Scientist: The starting design is a 63-residue minibinder against YigI, a bacterial medium/long-chain acyl-CoA thioesterase.

The target is: MGDRVPSSDKKNSFNQEQRELTKLQKDGIKKRLANNPVVEFVGIKLVEVAPGRSNLVLPHREELQNSMGVLQGGILGVLADVAGGVSLYSVLPDPVKVVIPTIEFKLNFLRPAGGEDVRARGRVAHHGRRIAVCQVDLSTKAETLLATGLFTYMIKEVEKA

The binder starts as: NRFPGLTEADKADLRMIAAIFMRHVRAAGENARPVVRFFQGLLDPEEQAFVREVMGDEAIYLD

In silico complex, binder last:
Amino acid sequence: MGDRVPSSDKKNSFNQEQRELTKLQKDGIKKRLANNPVVEFVGIKLVEVAPGRSNLVLPHREELQNSMGVLQGGILGVLADVAGGVSLYSVLPDPVKVVIPTIEFKLNFLRPAGGEDVRARGRVAHHGRRIAVCQVDLSTKAETLLATGLFTYMIKEVEKA
Amino acid sequence: NRFPGLTEADKADLRMIAAIFMRHVRAAGENARPVVRFFQGLLDPEEQAFVREVMGDEAIYLD
Repeated sequence: MGDRVPSSDKKNSFNQEQRELTKLQKDGIKKRLANNPVVEFVGIKLVEVAPGRSNLVLPHREELQNSMGVLQGGILGVLADVAGGVSLYSVLPDPVKVVIPTIEFKLNFLRPAGGEDVRARGRVAHHGRRIAVCQVDLSTKAETLLATGLFTYMIKEVEKA
Repeated sequence: NRFPGLTEADKADLRMIAAIFMRHVRAAGENARPVVRFFQGLLDPEEQAFVREVMGDEAIYLD
């Protein structure tokens, strides 16, 4: 929430919100990404993360595209799911002490992607005790919207990692 | 109150979960059982009981 953000409006009007991640959150998010072999295999990189929001990039690679030079929609699904999960971890106190399996998602593809990097921006739209909903937008570096969707996760505490 | 450990916000979230389970069950019948059982198993017992109450007759798919 709280956005308005900085456009025509001023600063954050909430005085009790967390404004930056704790060290535990930063370290935990890095561990979750490093321990996900799909992230490495697909080539997803973290650009930045803040409480409730994530920014990731999938650098262009020829092998992720079909014969028409279009990035496979399933790969965009993987990118978006990771971005949503990172945004959710950024509002959990200790990311390595929870699992957040995706229970459902929907992505709407608005333009073909390919030939350039894809940015993913996730934000937490709802954070309950056992379920969260994150919105993810996929775009080019120039901010052309390629896809948008909602990702729903359940939240389960686990004994330590 | 049959669910004293659940706030109204908790109940709203659990209704969302139950609705997801019901959509799976209505789309796939018995083929949905493994996945709805998996996600139900992530909940605490009182949460599970509330989800069963919301699902009504369809809660048989959580057995």

How does it sit?

Colleague: The structures are modeled, so every effect on binding is a prediction rather than a measurement. The binder's first two helices lay nonpolar side chains across the target's strand residues Ile103, Ile131 and Met154. Binder Asp13 hydrogen-bonds to target His126, and binder Arg23 pairs with target Glu104. The binder's Asp10, Asp44 and Glu47 form salt bridges to a target loop carrying Arg129 and Arg130. Each step mutates the best binder so far, called the reference, and is compared with it.

Scientist: What does Asp44→Tyr do?

Colleague: It is predicted to be tolerated, without gain, so the reference stays. This binder loop residue trades its salt bridge with target Arg130 for packing against it, and the backbone of binder Leu42 gains a hydrogen bond to the same arginine. These contacts may offset the lost charge pair.

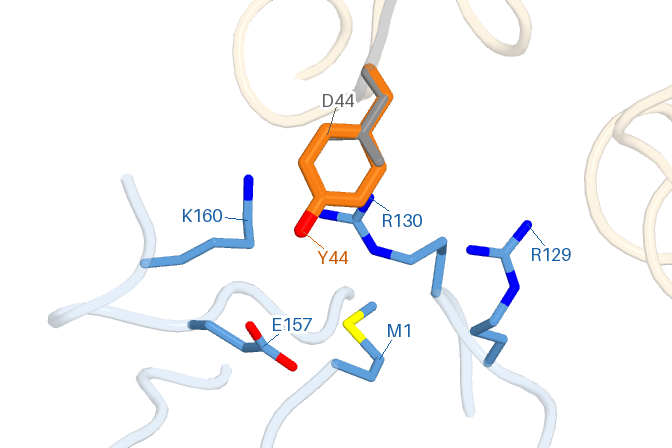
Asp44→Tyr, with the old side chain gray, the new one orange and target residues blue, including Arg129 and Arg130. The close-ups each come from a single predicted structure, whose polar contacts are dashed; the discussion ignores those that don't recur across predictions.

Scientist: And Phe39→Tyr together with Glu47→Asp?

Colleague: The pair is predicted to impair binding severely and is dropped. In the reference, Phe39 on helix 2 rests on target Pro101, Ile103 and Met154, while Glu47 on helix 3 pairs with both loop arginines. The variant cannot be placed reliably. A hydroxyl in a nonpolar patch or an acid with less reach could be responsible, but their effects cannot be separated.

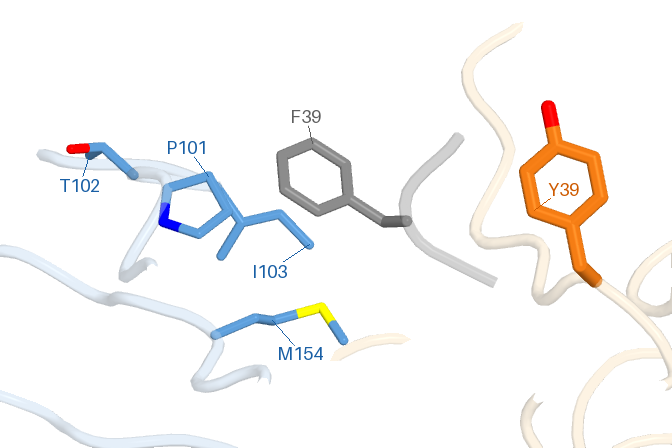
Phe39→Tyr overlaid on the earlier pose, with target Pro101, Ile103 and Met154.

Scientist: What about Asp13→Phe?

Colleague: By the model, that design is far less likely to bind. Asp13, on helix 1, hydrogen-bonds to target His126 and lies against Ile131; with phenylalanine, no dependable arrangement emerges. The ring cannot make that bond and may also be too bulky, so aspartate stays.

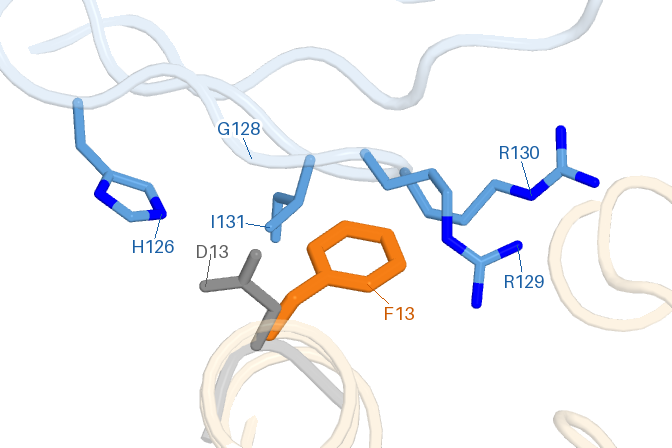
Asp13→Phe overlaid on the earlier pose, with target His126, Arg129 and Ile131.

Scientist: How does Ile20→Leu fare?

Colleague: It is predicted to be damaging and is not kept. Both side chains reach from helix 1 to target Ile103 and Glu104, so the contacts do not explain the difference. Isoleucine branches closer to the backbone, a shape that may fit this strand better.

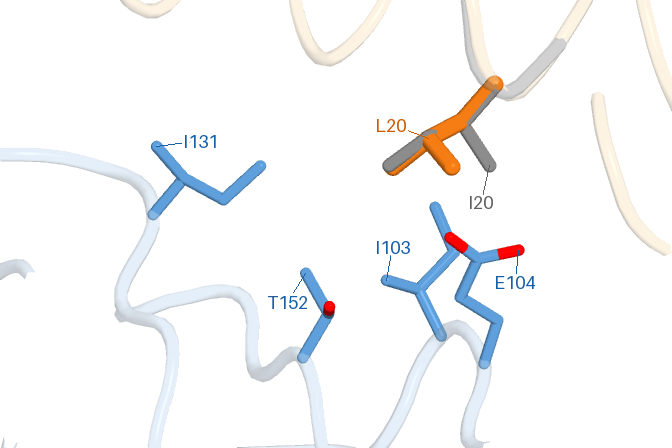
Ile20→Leu with target Ile103 and Glu104, the old binder overlaid on the new pose.

Scientist: What happens with Asp10→Glu plus Val35→Ala?

Colleague: Together they are predicted to improve binding, and both enter the reference. Glu10 on helix 1 keeps the salt bridge to target Arg129, while position 35 on helix 2 has no consistent contact with the target before or after. Glutamate's longer reach might help, and both new residues generally suit helices better, but neither mutation can be credited alone.

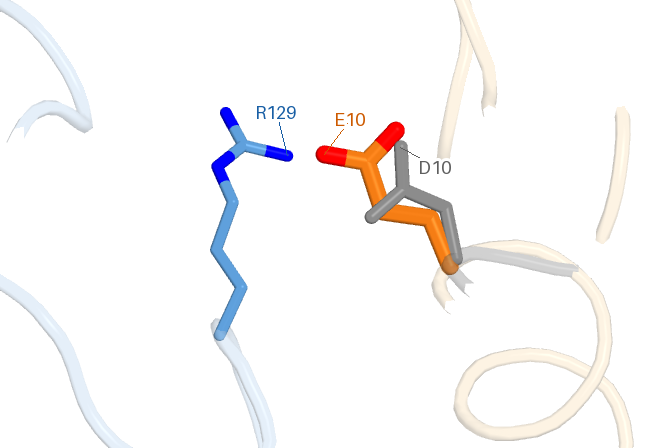
Asp10→Glu with target Arg129, the old binder overlaid on the new pose.

Scientist: And Met16→Asn?

Colleague: That is predicted to impair binding, so methionine remains. Met16 on helix 1 lies against target Ile131, which asparagine only grazes. A shorter, polar side chain probably covers this hydrophobic spot less well.

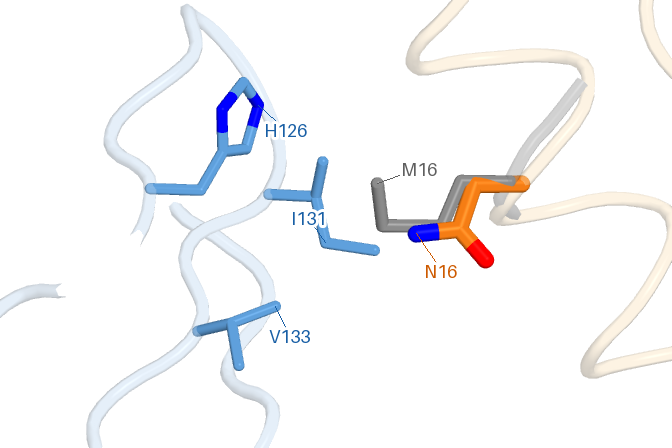
Met16→Asn with target His126, Ile131 and Val133.

Scientist: What does Arg23→Lys do?

Colleague: The design is about as likely to bind, by the model, and the reference keeps arginine. Lysine preserves the salt bridge from helix 1 to target Glu104, suggesting that either positive side chain can serve.

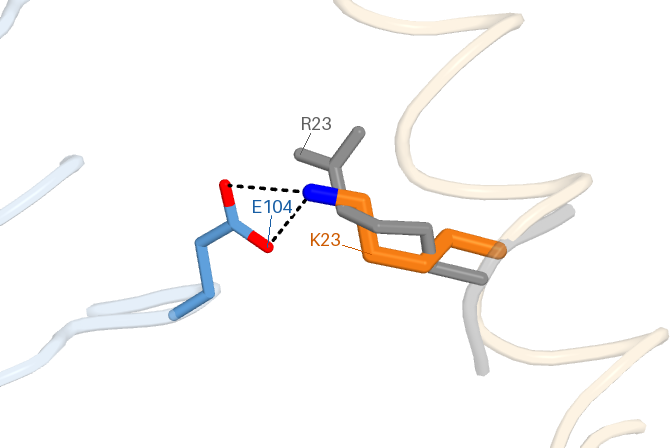
Arg23→Lys with target Glu104.

Scientist: And Arg23→Met?

Colleague: This mutation is predicted to be very damaging and is discarded. Methionine loses the bridge to target Glu104 and finds no lasting contact of its own, although binder Glu10 gains packing against target Arg129. Taken with the lysine result, this suggests that position 23 needs the charge, and a long side chain alone is not enough.

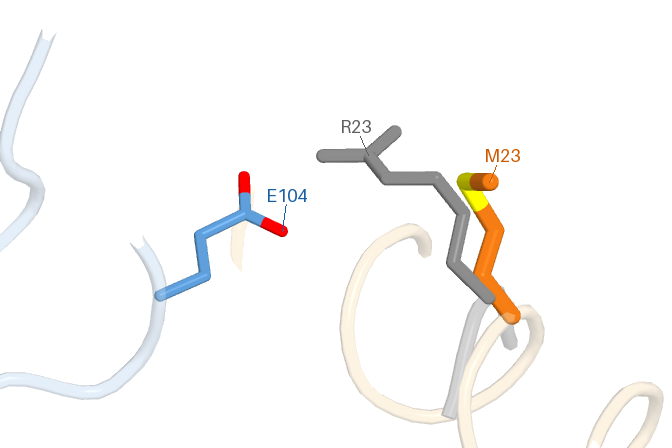
Arg23→Met with target Glu104.

Scientist: How about Glu10→Leu?

Colleague: Predicted binding is essentially unchanged, so Glu10 stays. Leucine gives up the salt bridge to target Arg129 and instead leans on Arg129 and Arg130. Binder Asp13 also gains hydrogen bonds to their backbones and contact with target Gly128. Arginine has a nonpolar stem as well as a charged tip, so packing and the added bonds may compensate.

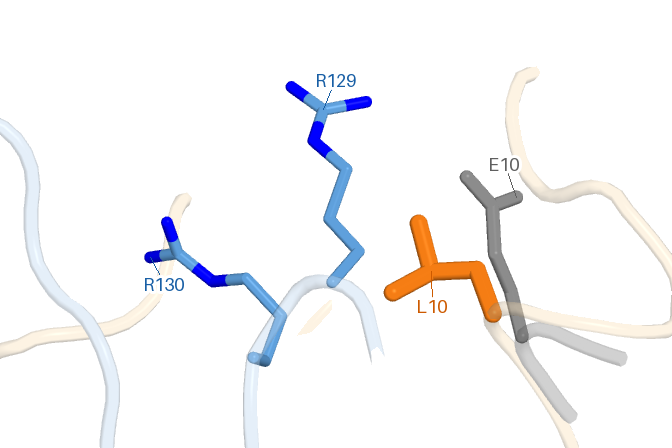
Glu10→Leu with target Arg129 and Arg130.

Scientist: What does Asp44→Tyr do on the current reference?

Colleague: Here it is predicted to impair binding and is left out. Asp44 now bridges both target Arg129 and Arg130, whereas tyrosine only brushes them and Glu157. The backbone hydrogen bond from binder Leu42 to target Arg130 appears again. Compared with the first step, more charge pairing is lost and less packing replaces it, which may explain why the same mutation fares differently.

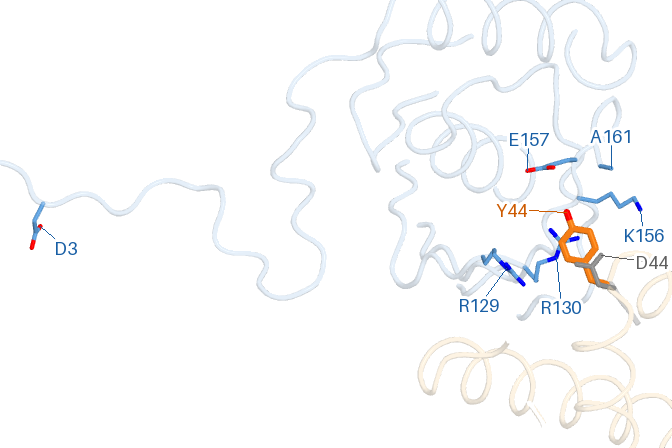
Asp44→Tyr with target Arg129, Arg130 and Glu157.

Scientist: And Leu42→His?

Colleague: The model makes this variant less likely to bind, so leucine is retained. Leu42 on helix 2 sits against target Met154 and Lys156. Histidine keeps both and adds Pro101, but neighboring binder Leu43 loses its contact with Met154. A polar ring may disturb the nonpolar fit around that methionine.

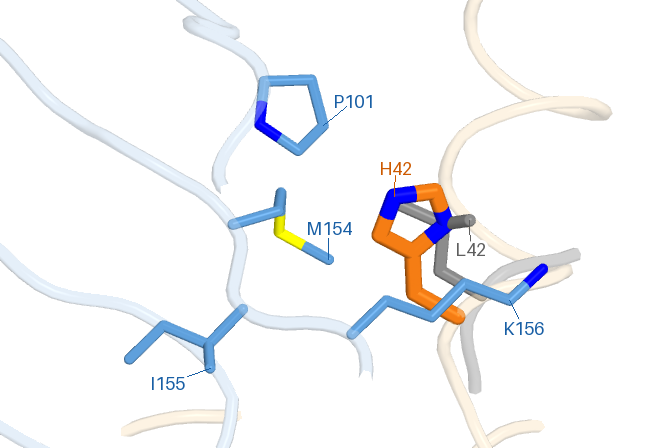
Leu42→His with target Pro101, Met154 and Lys156.

Scientist: What comes of Asp13→Met with Asp44→Asn?

Colleague: They are predicted to be highly damaging, and neither is kept. The aspartates supply the hydrogen bond to target His126 and salt bridges to Arg129 and Arg130, and the variant's placement is uncertain. Removing two negative charges beside a positive loop is a plausible cause, though each mutation's share is unknown.

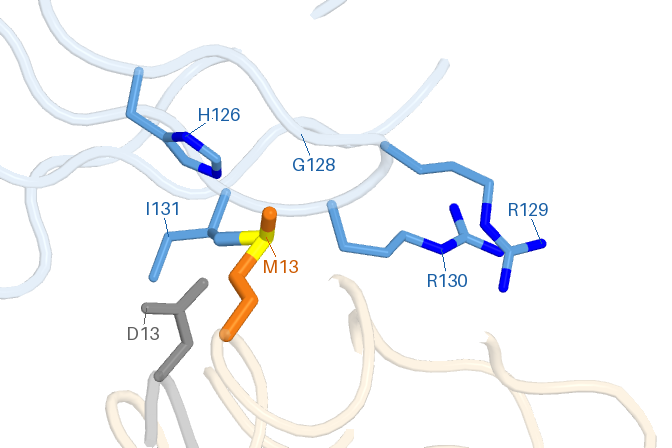
Asp13→Met with target His126, Arg129, Arg130 and Ile131.

Scientist: What about His24→Lys?

Colleague: It is predicted to be advantageous and joins the reference. Histidine, on helix 1, makes only glancing contact with target Ile103. Lysine lies against that residue and hydrogen-bonds to its backbone. Its flexible carbon chain and terminal amine seem to suit a spot offering both a nonpolar side chain and a backbone carbonyl.

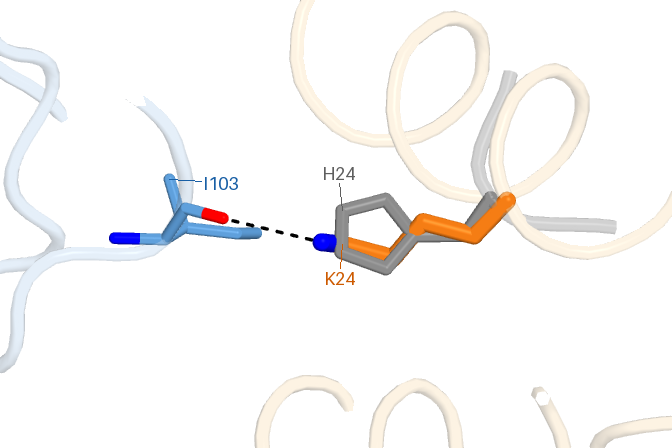
His24→Lys with target Ile103.

Scientist: And Ile60→Glu?

Colleague: It is predicted to be neutral, leaving the reference as it is. Neither residue at this helix 4 position engages the target consistently, which probably explains why such a large chemical change matters so little.

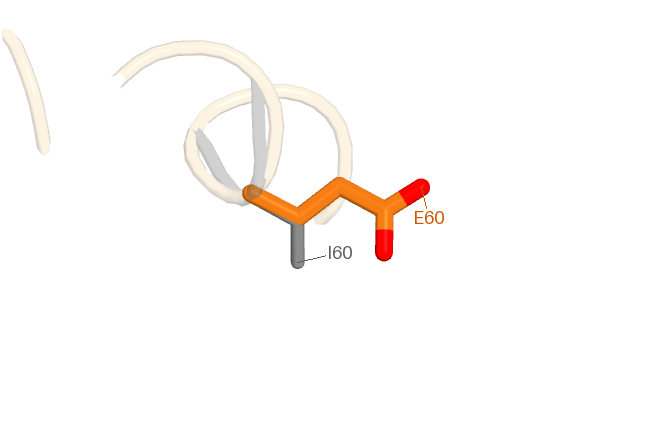
Ile60→Glu, the old binder overlaid on the new pose, with no target residue near enough to draw.

Scientist: How do Asp13→Arg and Ile17→Val fare together?

Colleague: Binding becomes far less likely, by the model, and both are dropped. In the reference, Asp13 bonds to target His126, and Ile17, a helical turn away, covers target Ile131 and Met154. The variant has no trustworthy placement. Arginine could be repelled by the target's positive loop, and the smaller valine could leave a gap, but this step isolates neither.

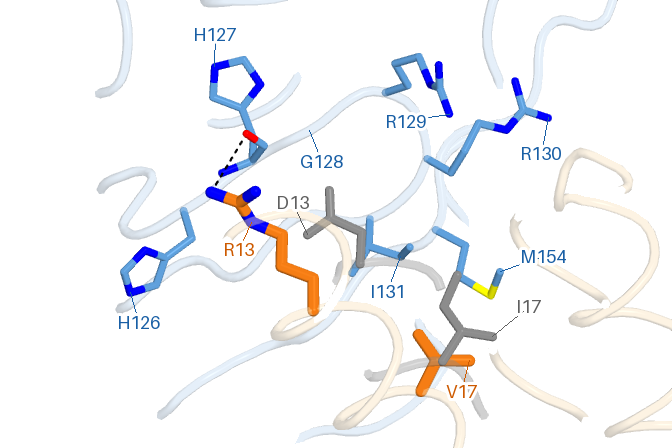
Asp13→Arg and Ile17→Val with target His126, Arg129, Arg130, Ile131 and Met154.

Scientist: What does Leu42→Pro do?

Colleague: It is predicted to impair binding greatly, so leucine stays. Leucine's packing against target Met154 and Lys156 gives way to a complex too uncertain to interpret. Proline lacks the backbone hydrogen that helices use for bonding, so it may distort helix 2 as well as remove leucine's reach.

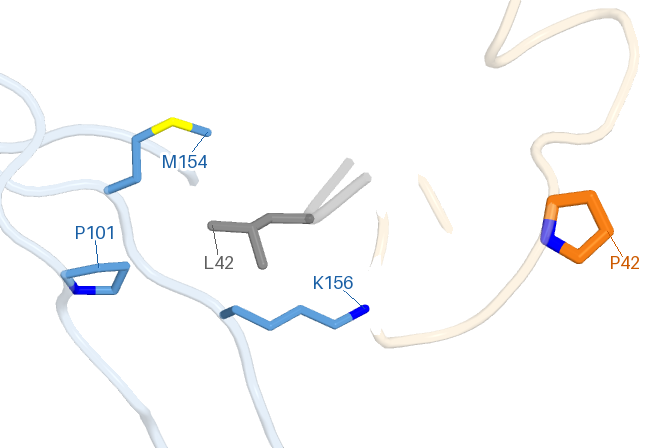
Leu42→Pro overlaid on the earlier pose, with target Pro101, Met154 and Lys156.

Scientist: Which design is best overall?

Colleague: The one carrying Asp10→Glu, His24→Lys and Val35→Ala. By the model, it is far more likely to bind than the start, and its interface is predicted with confidence.

Its sequence is: NRFPGLTEAEKADLRMIAAIFMRKVRAAGENARPAVRFFQGLLDPEEQAFVREVMGDEAIYLD

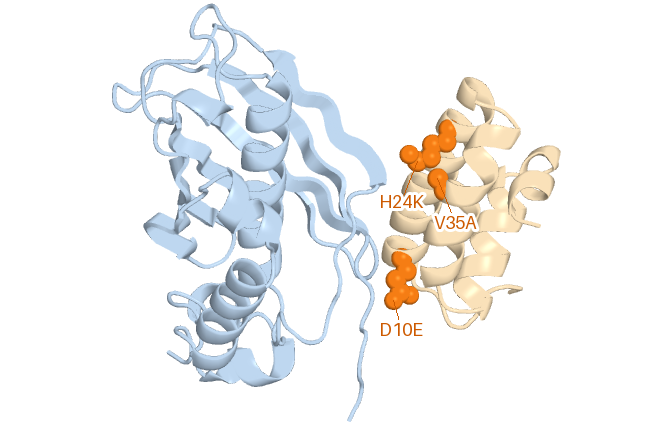
The final complex, with the target pale blue, the binder pale orange and side chains that differ from the start as orange spheres.

Scientist: So what does this target want from a binder?

Colleague: The predictions favor a nonpolar face over target Pro101, Ile103, Ile131 and Met154, supplied by binder Met16, Ile17, Ile20, Phe21, Phe38, Phe39, Leu42 and Leu43. Around it, they favor aspartate at binder position 13 for target His126, arginine or lysine at 23 for target Glu104, and lysine at 24 for the backbone of target Ile103. Acids at binder positions 10, 44 and 47 meet the target's arginine loop, although leucine is tolerated at 10.

The predictions argue against losing the binder's charge at 23, or placing asparagine at 16, histidine or proline at 42, or tyrosine at 44 when its aspartate bridges both arginines. Every variant replacing Asp13 is predicted to bind far worse, though only phenylalanine is tried alone. Even leucine for Ile20 is disfavored, so the nonpolar face appears to need a matching shape as well as matching chemistry.